Chemistry at the Interface Between a Minibinder and a Mor-Family Activator Protein

The target is a Mor transcription activator family protein from Neptunomonas, and the site on it poses a mixed chemical problem. Greasy side chains on its helices and on a short strand want to be buried, while a loop rich in proline and glycine, with an arginine beside it, offers charge and exposed backbone that want polar partners. A binder has to satisfy both at once. The binder here is a minibinder, a small protein built from helices.

Target sequence: MTTQIAQLQSLLPDSIHEVAAVIGMPATLRLVERFGGTTLPLPRGDNIIGRASLAVLAKQIGDDDAQKLAHHCAGEPLYIPRCDVALRRLRDLSICDQFAGAVRTGKTAIKVVAELALANKLTDRWIWKIVKETPPDSSPTTPDLFH
Starting binder sequence: MEEEEEEEERERKEVLLILKILWSLERVLDKFEKSGSDSEKYEKAVERIAKKFEKARRFFKHNGVDEFLEEFEKALRELKEEWKELKKRKKKSS

This is the structural model for those sequences.
Amino acid sequence: MTTQIAQLQSLLPDSIHEVAAVIGMPATLRLVERFGGTTLPLPRGDNIIGRASLAVLAKQIGDDDAQKLAHHCAGEPLYIPRCDVALRRLRDLSICDQFAGAVRTGKTAIKVVAELALANKLTDRWIWKIVKETPPDSSPTTPDLFH
Amino acid sequence: MEEEEEEEERERKEVLLILKILWSLERVLDKFEKSGSDSEKYEKAVERIAKKFEKARRFFKHNGVDEFLEEFEKALRELKEEWKELKKRKKKSS
């Protein structure tokens, strides 16, 4: 689990790591799902036209994240890699790893699911689905590694 | 074919077009403000971009992308005021 997480993280484009540092990984995944494979024009936001552009962007990704992202890019367009499958896989593996670790330390499953739901901006139902139904590593020996 | 999925893709493309037009306008206005220019070149560039903006506005209105029209109309009004100010400064400097 941890090695596969590190491998996926190392395969992600550097720009994804930079974006996630600015707006968080859940918002980054939504951005990739919406705009993957496109170049997103980002305003500086310093004049009346730039502020209108921020308002348009904010309707797509939320006001706080729009401002943070535009500030980070300083008016430069941002290419959004098409990597939603890898990001979803990484999210799900990380959730499974954190769930197993937290339950092993004695936390109740219900409490851990609620915490993971909040952290990943998913519902409790989705966290349960991920924990119970996340496919193992494609290797036939992956389940053995997690015993 | 899902009409909802086609409409979402169309809306995504239109949002990107809006952002690209606004990005271009922002940069022209920024360059003009920084240059302090009465340059005929920059006036023509602003006028050309305002015409593109108006054409895009009609396209979005016609195709039902009303959620962005308010921001377009506000930006267009403000661009028209910048034009009036440009003309006043050119007359004073002549």

The structures and binding effects described below are all computer predictions, not laboratory measurements, and whether any of these designs really binds is unknown. Every mutation is made in the binder, and each candidate is compared with the template, meaning the best design so far.

In the starting model, helix 1 of the binder does most of the work. Its Leu16 packs against the target's Phe35, Thr38 and Leu40, its Ile18 against Val56, and its Leu19 against Pro41, Val56 and Leu57. Further along, binder Trp23 lies on target Pro41 and Pro77 while its side chain hydrogen-bonds to the backbone of Leu42 and Gly75. Binder Glu26 reaches the loop, where its side chain hydrogen-bonds to the backbone of Arg44 and Gly45. Helix 3 adds Phe68, which packs on target Val56.

The first candidate carries K20Y and D30T, both in helix 1. The K20Y, D30T variant probably binds about as strongly as the template. Residue 20 only grazes the target's Pro41, as lysine or as tyrosine. At position 30, Asp sits loosely near target Arg44 and Asn47, whereas Thr hydrogen-bonds to Asn47. Elsewhere, hydrogen bonds from binder Trp23 to Leu42, from Glu26 to Asn47 and from Arg27 to Gly75 disappear, which may offset the new one. The template is unchanged.

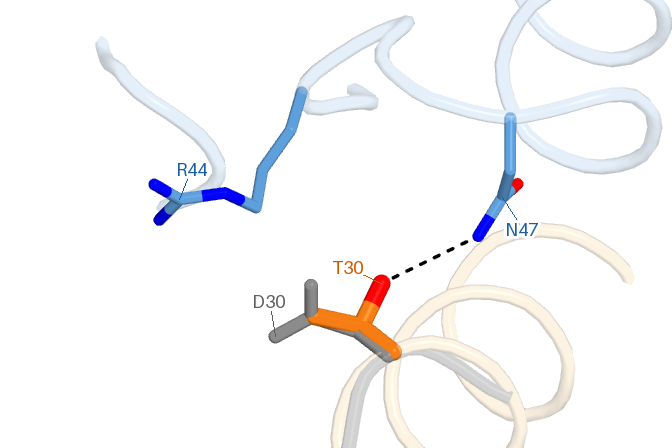
Close-up of D30T, with the old side chain in gray, the new one in orange, and target residues Arg44 and Asn47 in blue. Only one of the repeated predictions is pictured each time, with dashes for its possible hydrogen bonds; some don't hold up in repeat predictions, and the text doesn't count them.

The next candidate combines L22A in helix 1 with E71I in helix 3. Mutant L22A, E71I; the target binding is predicted to be enhanced. Leu22 packs on target Ile49 and Ser53, and the smaller Ala22 makes only light contact with them. Glu71 merely brushes target Ala52, while Ile71 packs on both Ile48 and Ala52. A greasy side chain plausibly suits that greasy patch better than a charged one, but the two mutations arrive together, so neither can claim the gain. Both are carried forward in the new template.

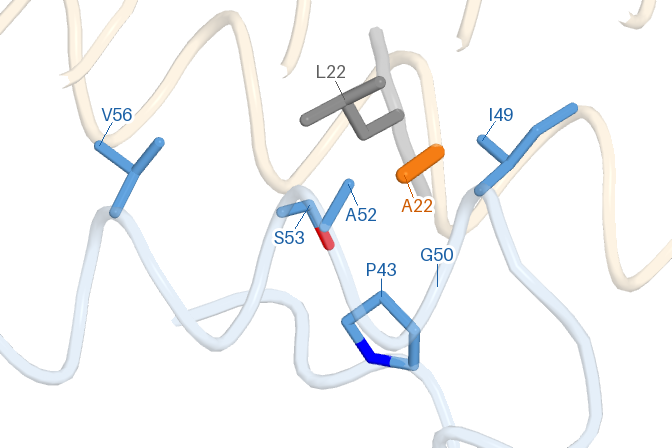
Close-up of L22A near target residues Ile49 and Ser53.

K52E, in helix 2, is now paired with F68E, in helix 3. Binding is evaluated for K52E, F68E, which is predicted to hurt binding. Residue 52 has no steady contact with the target before or after. In the template, Phe68 packs on target Ala52, Ser53 and Val56; Glu68 keeps only Val56 but forms a salt bridge with Lys59. Ala22 picks up packing on Pro43 and Ile49, and Leu16 loses Thr38. These contacts pull in both directions and do not settle why the pair does worse. The template stays as it is.

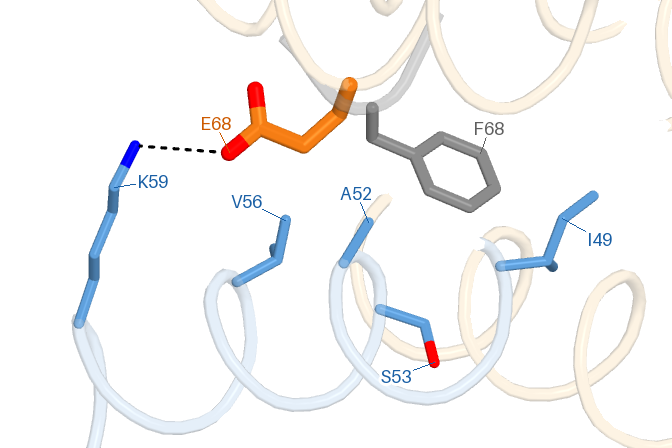
Close-up of F68E near target residues Ala52, Ser53, Val56 and Lys59.

F68E returns with a different partner, D30Q in helix 1. Under the D30Q, F68E variant, interaction with the target is expected to be essentially unaffected. In the template, Asp30 forms a salt bridge with target Arg44; the uncharged Gln30 only skims Arg44 and Asp46. Glu68 this time packs on target Ala55, Val56 and Lys59. Ile71 lets go of Ala52, but Val15 gains Val56 and Ala22 gains Pro43 and Ile49. The added contacts may make up for the lost charge pairing. Neither mutation is kept.

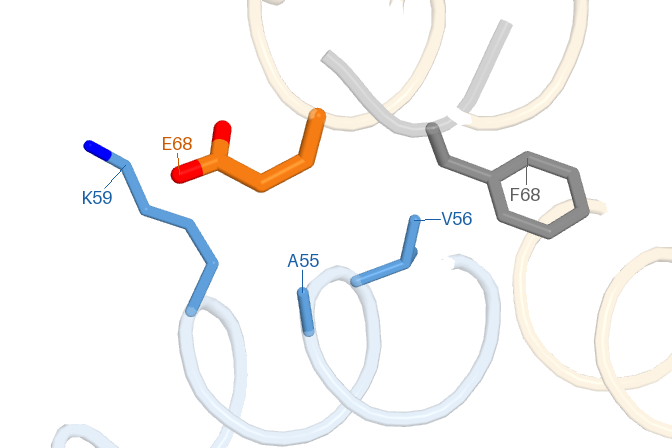
Close-up of F68E near target residues Ala55, Val56 and Lys59, with the old binder laid onto the new pose.

Two conservative swaps in helix 1 follow, L16I and D30E. The L16I, D30E variant probably binds about as strongly as the template. Leu16 packs on target Phe35 and Thr38, and Ile16 holds both while adding Leu40. Glu30 preserves the salt bridge that Asp30 makes with target Arg44. Val15 and Val65 gain packing on Val56, and Trp23 loses Pro77. Little changes, perhaps because each new side chain resembles the old one in size, greasiness or charge. The template is retained.

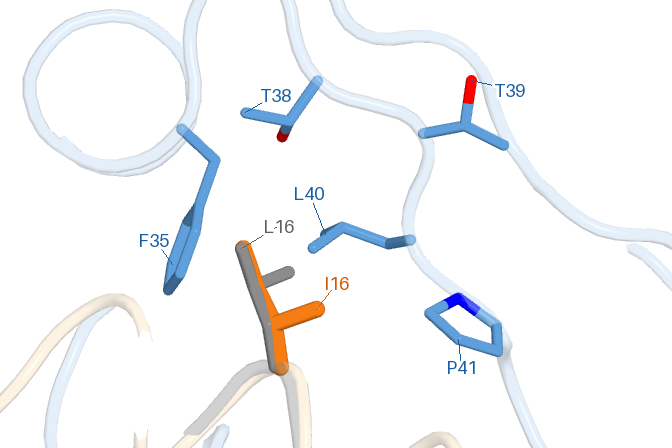
Close-up of L16I near target residues Phe35, Thr38 and Leu40.

The following candidate has I18N and W23V, again both in helix 1. Mutant I18N, W23V; the target binding is predicted to be greatly diminished. Ile18 packs on target Val56, and Asn18 has no steady contact at all. Trp23 packs on target Pro41 and Pro77, and its side chain hydrogen-bonds to the backbone of Gly75. Val23 still packs on the loop, at Pro41, Leu42 and Pro43, but valine has no side-chain group that can form that hydrogen bond. Losing a greasy contact and a polar one together likely explains the drop, though their shares cannot be separated. The template stands.

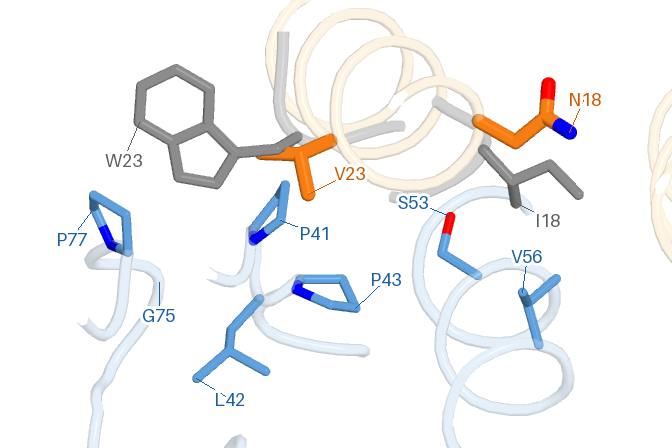
Close-up of W23V and I18N near target residues Pro41, Val56, Gly75 and Pro77.

Now F68E is joined by N63D, which lies in a loop. Binding is evaluated for N63D, F68E, which is predicted to help binding. Residue 63 has no steady contact with the target in either form. Phe68 gives up its packing on target Ala52 and Ser53; Glu68 packs on Val56 and Lys59 and hydrogen-bonds to Gln60. Around it, Ile71 gains Val56 and Lys59, and Leu79 gains Ile49. An acid is a natural neighbour for Lys59, yet F68E gives no gain in its other pairings, so the credit remains open. Both mutations join L22A and E71I in the template.

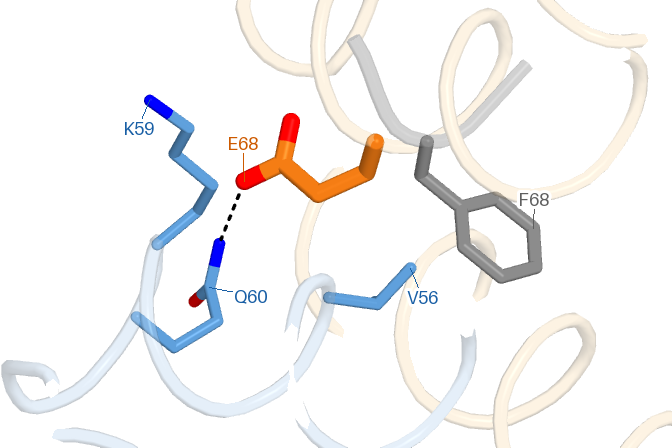
Close-up of F68E near target residues Val56, Lys59 and Gln60, with the old binder laid onto the new pose.

R12I, in helix 1, comes with F72L, in helix 3. Under the R12I, F72L variant, interaction with the target is expected to be largely unaffected. Arg12 packs on the target's Arg34 and Phe35, and Ile12 packs on the same two residues. Position 72 has no steady contact either way. Binder Glu8 gains a salt bridge with target Arg34, Leu16 gains Leu40, and Glu26 gains Ile49. Shared packing at position 12 may account for the tolerance, but the contacts do not show why these extras bring no advantage. The template does not change.

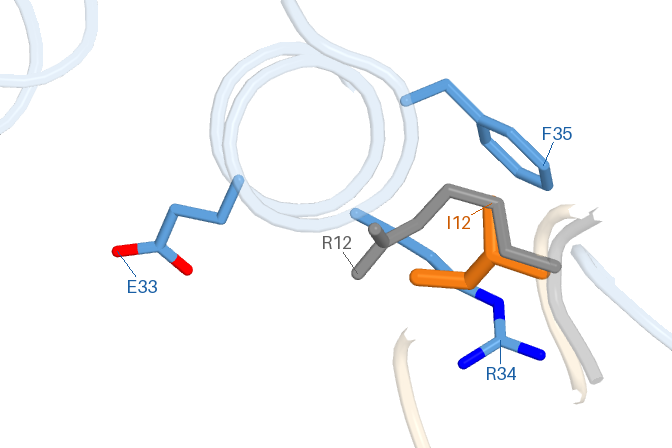
Close-up of R12I near target residues Arg34 and Phe35.

W23R, in helix 1, is tried alongside the same F72L. The W23R, F72L variant probably binds about as strongly as the template. Arg23 gives up Trp23's packing on target Pro41 and Pro77 but keeps the side-chain hydrogen bond to the backbone of Gly75, and packs on that glycine. Asp30 loses its salt bridge with Arg44, and Leu25 and Leu29 lose Ile49, while Val15, Leu16 and Glu26 gain Phe35, Leu40 and Ile49 respectively. The surviving polar contact may help to compensate for the missing aromatic ring. The template is not replaced.

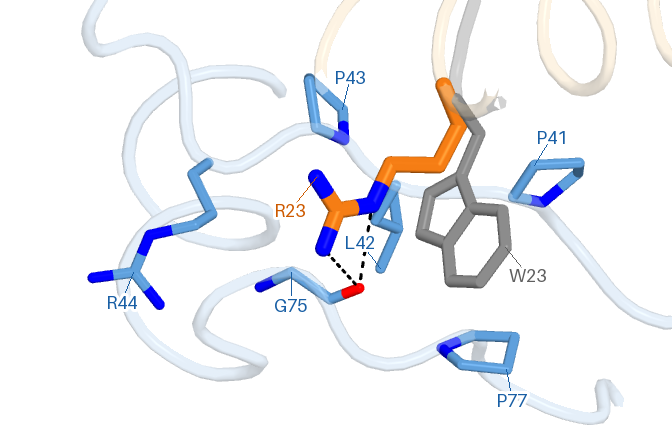
Close-up of W23R near target residues Pro41, Gly75 and Pro77.

L16F, in helix 1, is combined with E78L, in helix 3. Mutant L16F, E78L; the target binding is predicted to be greatly diminished. Leu16 packs on target Phe35 and Thr38, but Phe16 packs on Leu40 and Pro41 instead. Leu78 only touches Ile48 lightly, where Glu78 packs on it. Leu19 loses Val56, and Glu26 loses both its backbone hydrogen bond to Asn47 and its packing on Gly50. The larger ring at position 16 may disturb the fit, although E78L could share the blame. The template holds.

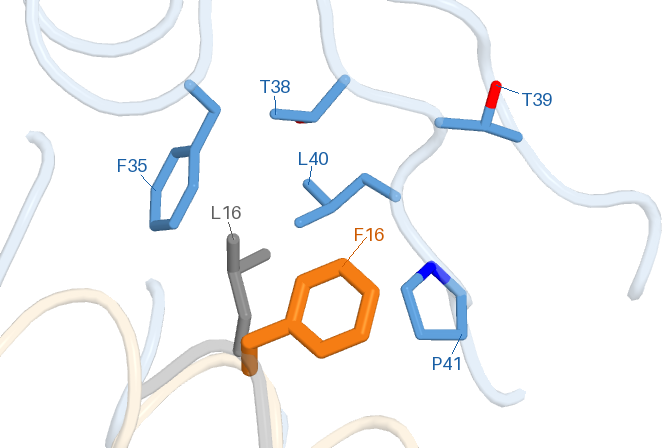
Close-up of L16F near target residues Phe35, Thr38, Leu40 and Pro41.

W23R appears again, this time with K20R, its neighbour in helix 1. Binding is evaluated for K20R, W23R, which is predicted neither to help nor to hurt binding noticeably. Residue 20 still just grazes target Pro41, and its positive charge is unchanged. Arg23 once more trades packing on Pro41 and Pro77 for packing on Gly75, keeping its hydrogen bond to that residue's backbone. Arg12, Val15 and Leu16 gain Thr38, Phe35 and Leu40. As before, the retained hydrogen bond may soften the loss of the tryptophan. The template remains in place.

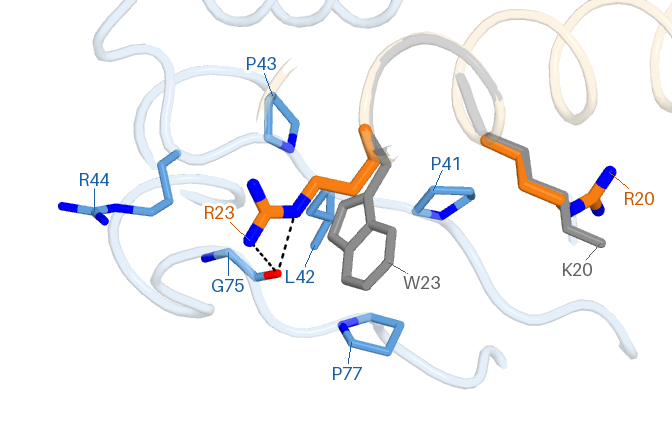
Close-up of W23R and K20R near target residues Pro41, Gly75 and Pro77.

Position 16 is revisited with L16Y, beside L76F in helix 3. Under the L16Y, L76F variant, interaction with the target is expected to be disfavoured. Tyr16 keeps target Phe35 and Thr38, adds Pro41, and hydrogen-bonds through its side chain to the backbone of Thr39. Phe76 packs on Ile49, which Leu76 only grazes. Nearby, though, Arg12 loses Phe35, Ile18 loses Val56 and Leu19 loses Pro41. The bulk of the new aromatic side chains may push these neighbours out of place. The template is kept.

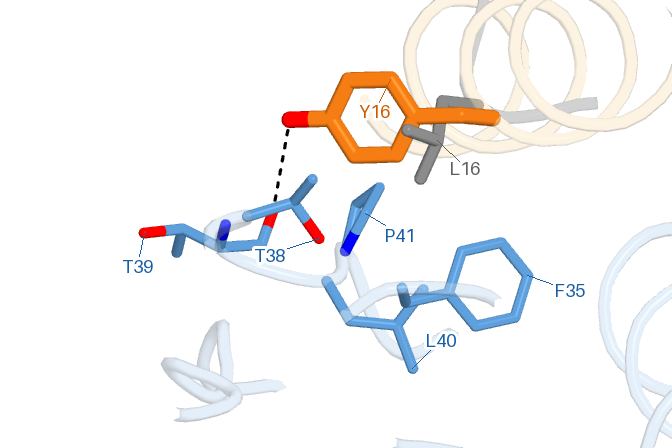
Close-up of L16Y near target residues Phe35, Thr38, Thr39 and Pro41.

R12I is tested again, now with L79F in helix 3. The R12I, L79F variant probably binds about as strongly as the template. Ile12 again covers target Arg34 and Phe35 as Arg12 does, and Phe79 packs on Ile48 as well as the Ile49 that Leu79 already meets. Glu8 gains a salt bridge with Arg34, Leu16 gains Leu40 and Leu19 gains Ser53, while Glu26 loses its backbone hydrogen bond to Asn47 and Leu29 loses Ile49. These gains and losses may roughly cancel. The template carries on unaltered.

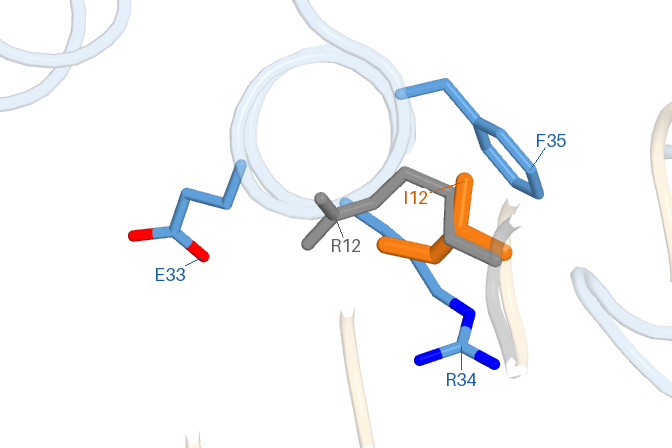
Close-up of R12I near target residues Arg34 and Phe35.

L79F is then paired with K13Q in helix 1. Mutant K13Q, L79F; the target binding is predicted to be preserved. Residue 13 has no steady contact with the target as either lysine or glutamine. Phe79 again packs on both Ile48 and Ile49. Val15 gains Phe35, but the backbone hydrogen bond from Glu26 to Asn47 and the packing of Leu29 on Ile49 are lost once more. One greasy side chain replaces another at position 79, which may be why so little changes. The template is the same as before.

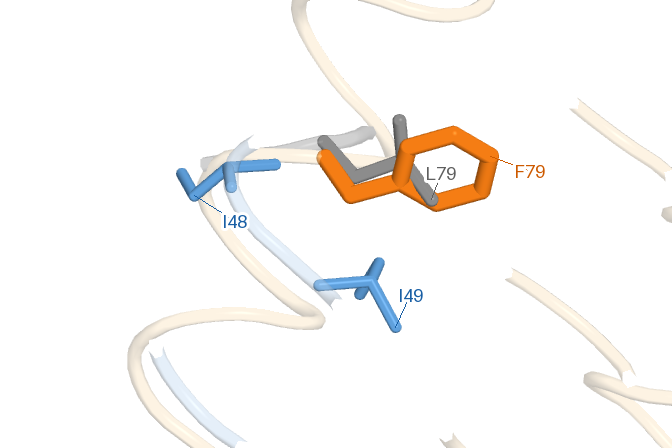
Close-up of L79F near target residues Ile48 and Ile49.

Helix 1 next receives K20E and E26F. Binding is evaluated for K20E, E26F, which is predicted to hurt binding badly. Residue 20 barely meets target Pro41 in either form. Glu26 packs on target Pro43, Arg44 and Gly50, its side chain hydrogen-bonds to the backbone of Arg44 and Gly45, and its own backbone bonds to Asn47. Phe26 packs on Pro43, Asn47 and Gly50, but all those hydrogen bonds are gone, as is Trp23's bond to Gly75. A greasy ring cannot replace an acid's polar contacts here, which probably matters most, though K20E is not tested apart. The template is untouched.

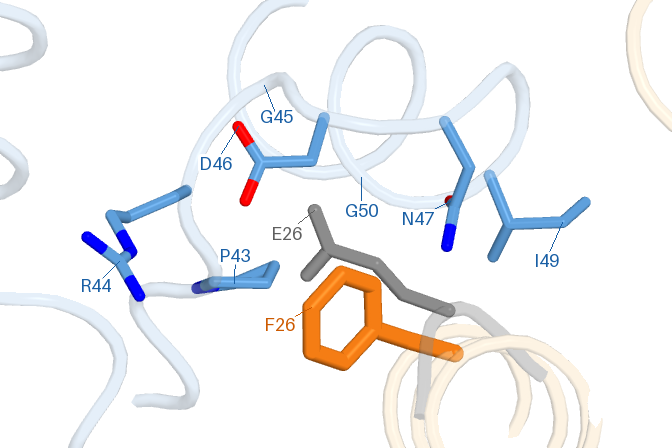
Close-up of E26F near target residues Pro43, Arg44, Gly45 and Asn47.

Another W23R candidate adds E33Q, also in helix 1. Under the W23R, E33Q variant, interaction with the target is expected to be more or less unaffected. Arg23 hydrogen-bonds to the backbone of target Leu42 and Gly75 and packs on Arg44 and Gly75. Gln33 grazes Asn47, where Glu33 has no steady contact. Arg12 gains Thr38 and Leu16 gains Leu40. The polar contacts of Arg23 may again balance the lost tryptophan packing, with its proximity to the like-charged Arg44 a possible drawback. The template is not updated.

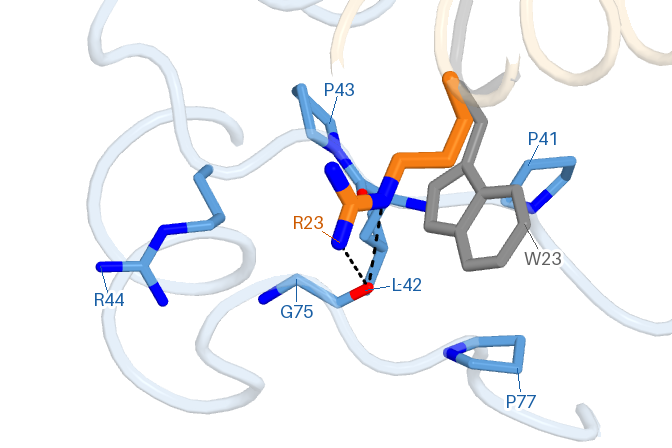
Close-up of W23R near target residues Leu42, Arg44, Gly75 and Pro77.

Finally, L29F in helix 1 is joined by L76Y in helix 3. The L29F, L76Y variant probably binds about as strongly as the template. Leu29 packs on target Asn47 and Ile49, and Phe29 keeps only Asn47. Tyr76, like Leu76, merely brushes Ile49. Leu16, Leu19 and Glu26 gain Leu40, Ser53 and Ile49, which may cover the small loss. Neither mutation enters the template.

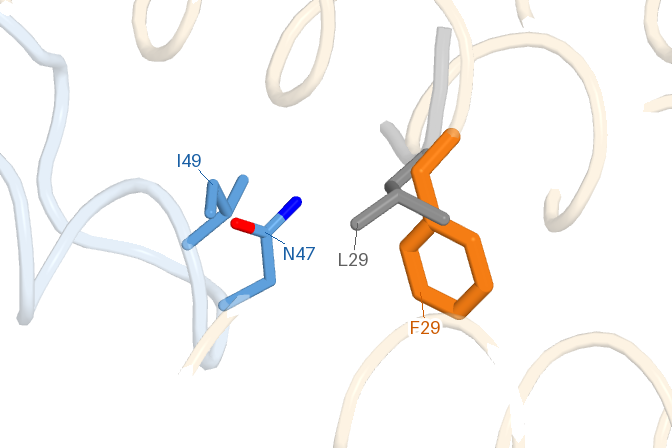
Close-up of L29F near target residues Asn47 and Ile49.

The best design overall is therefore the one carrying L22A, E71I, N63D and F68E, and it is predicted to bind far more strongly than the starting design. Its modelled interface is confident. Helix 1 keeps its original greasy and polar contacts in large part, with Asp30 now in a salt bridge with target Arg44. Helix 3 contributes much more: Ile71 packs on Ala52, Ala55, Val56 and Lys59, while Glu67 forms a salt bridge with Lys59 and Glu68 hydrogen-bonds to Gln60.

Final binder sequence: MEEEEEEEERERKEVLLILKIAWSLERVLDKFEKSGSDSEKYEKAVERIAKKFEKARRFFKHDGVDEELEIFEKALRELKEEWKELKKRKKKSS

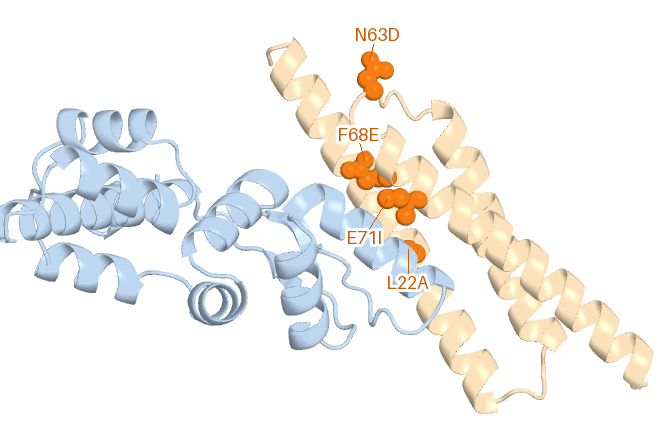
The whole final complex, with the target in pale blue, the binder in pale orange, and the side chains that differ from the start shown as orange spheres.

What this target wants, as far as the predictions go, is a greasy helix 1 with polar groups at the right places. At position 16 they favor a branched aliphatic side chain, Leu or Ile, over Phe or Tyr, although both aromatic versions came with a second mutation. Ile18 is best left greasy to meet target Val56, since Asn appears only in a much weaker pair. Position 23 favors a side chain that can hydrogen-bond to the backbone of Gly75: Trp and Arg both serve, while Val, tested only beside I18N, does not look promising. Glu26 is the clearest polar anchor, and a greasy replacement is best avoided. On helix 3, the predictions favor Ile71 against the patch around Ala52, and an acid at position 68 near Lys59 and Gln60, with the caution that F68E helps in only one of its three pairings. Ala22 belongs to the improved design, but its own effect is unknown. Positions 12, 29, 30 and 79 tolerate the changes tried, and positions 13, 20, 33 and 72 touch the target little or not at all, so they offer little obvious leverage. The broad lesson is to bury greasy side chains against the target's greasy helices, keep polar groups facing the loop's exposed backbone, and avoid trading either kind for the other.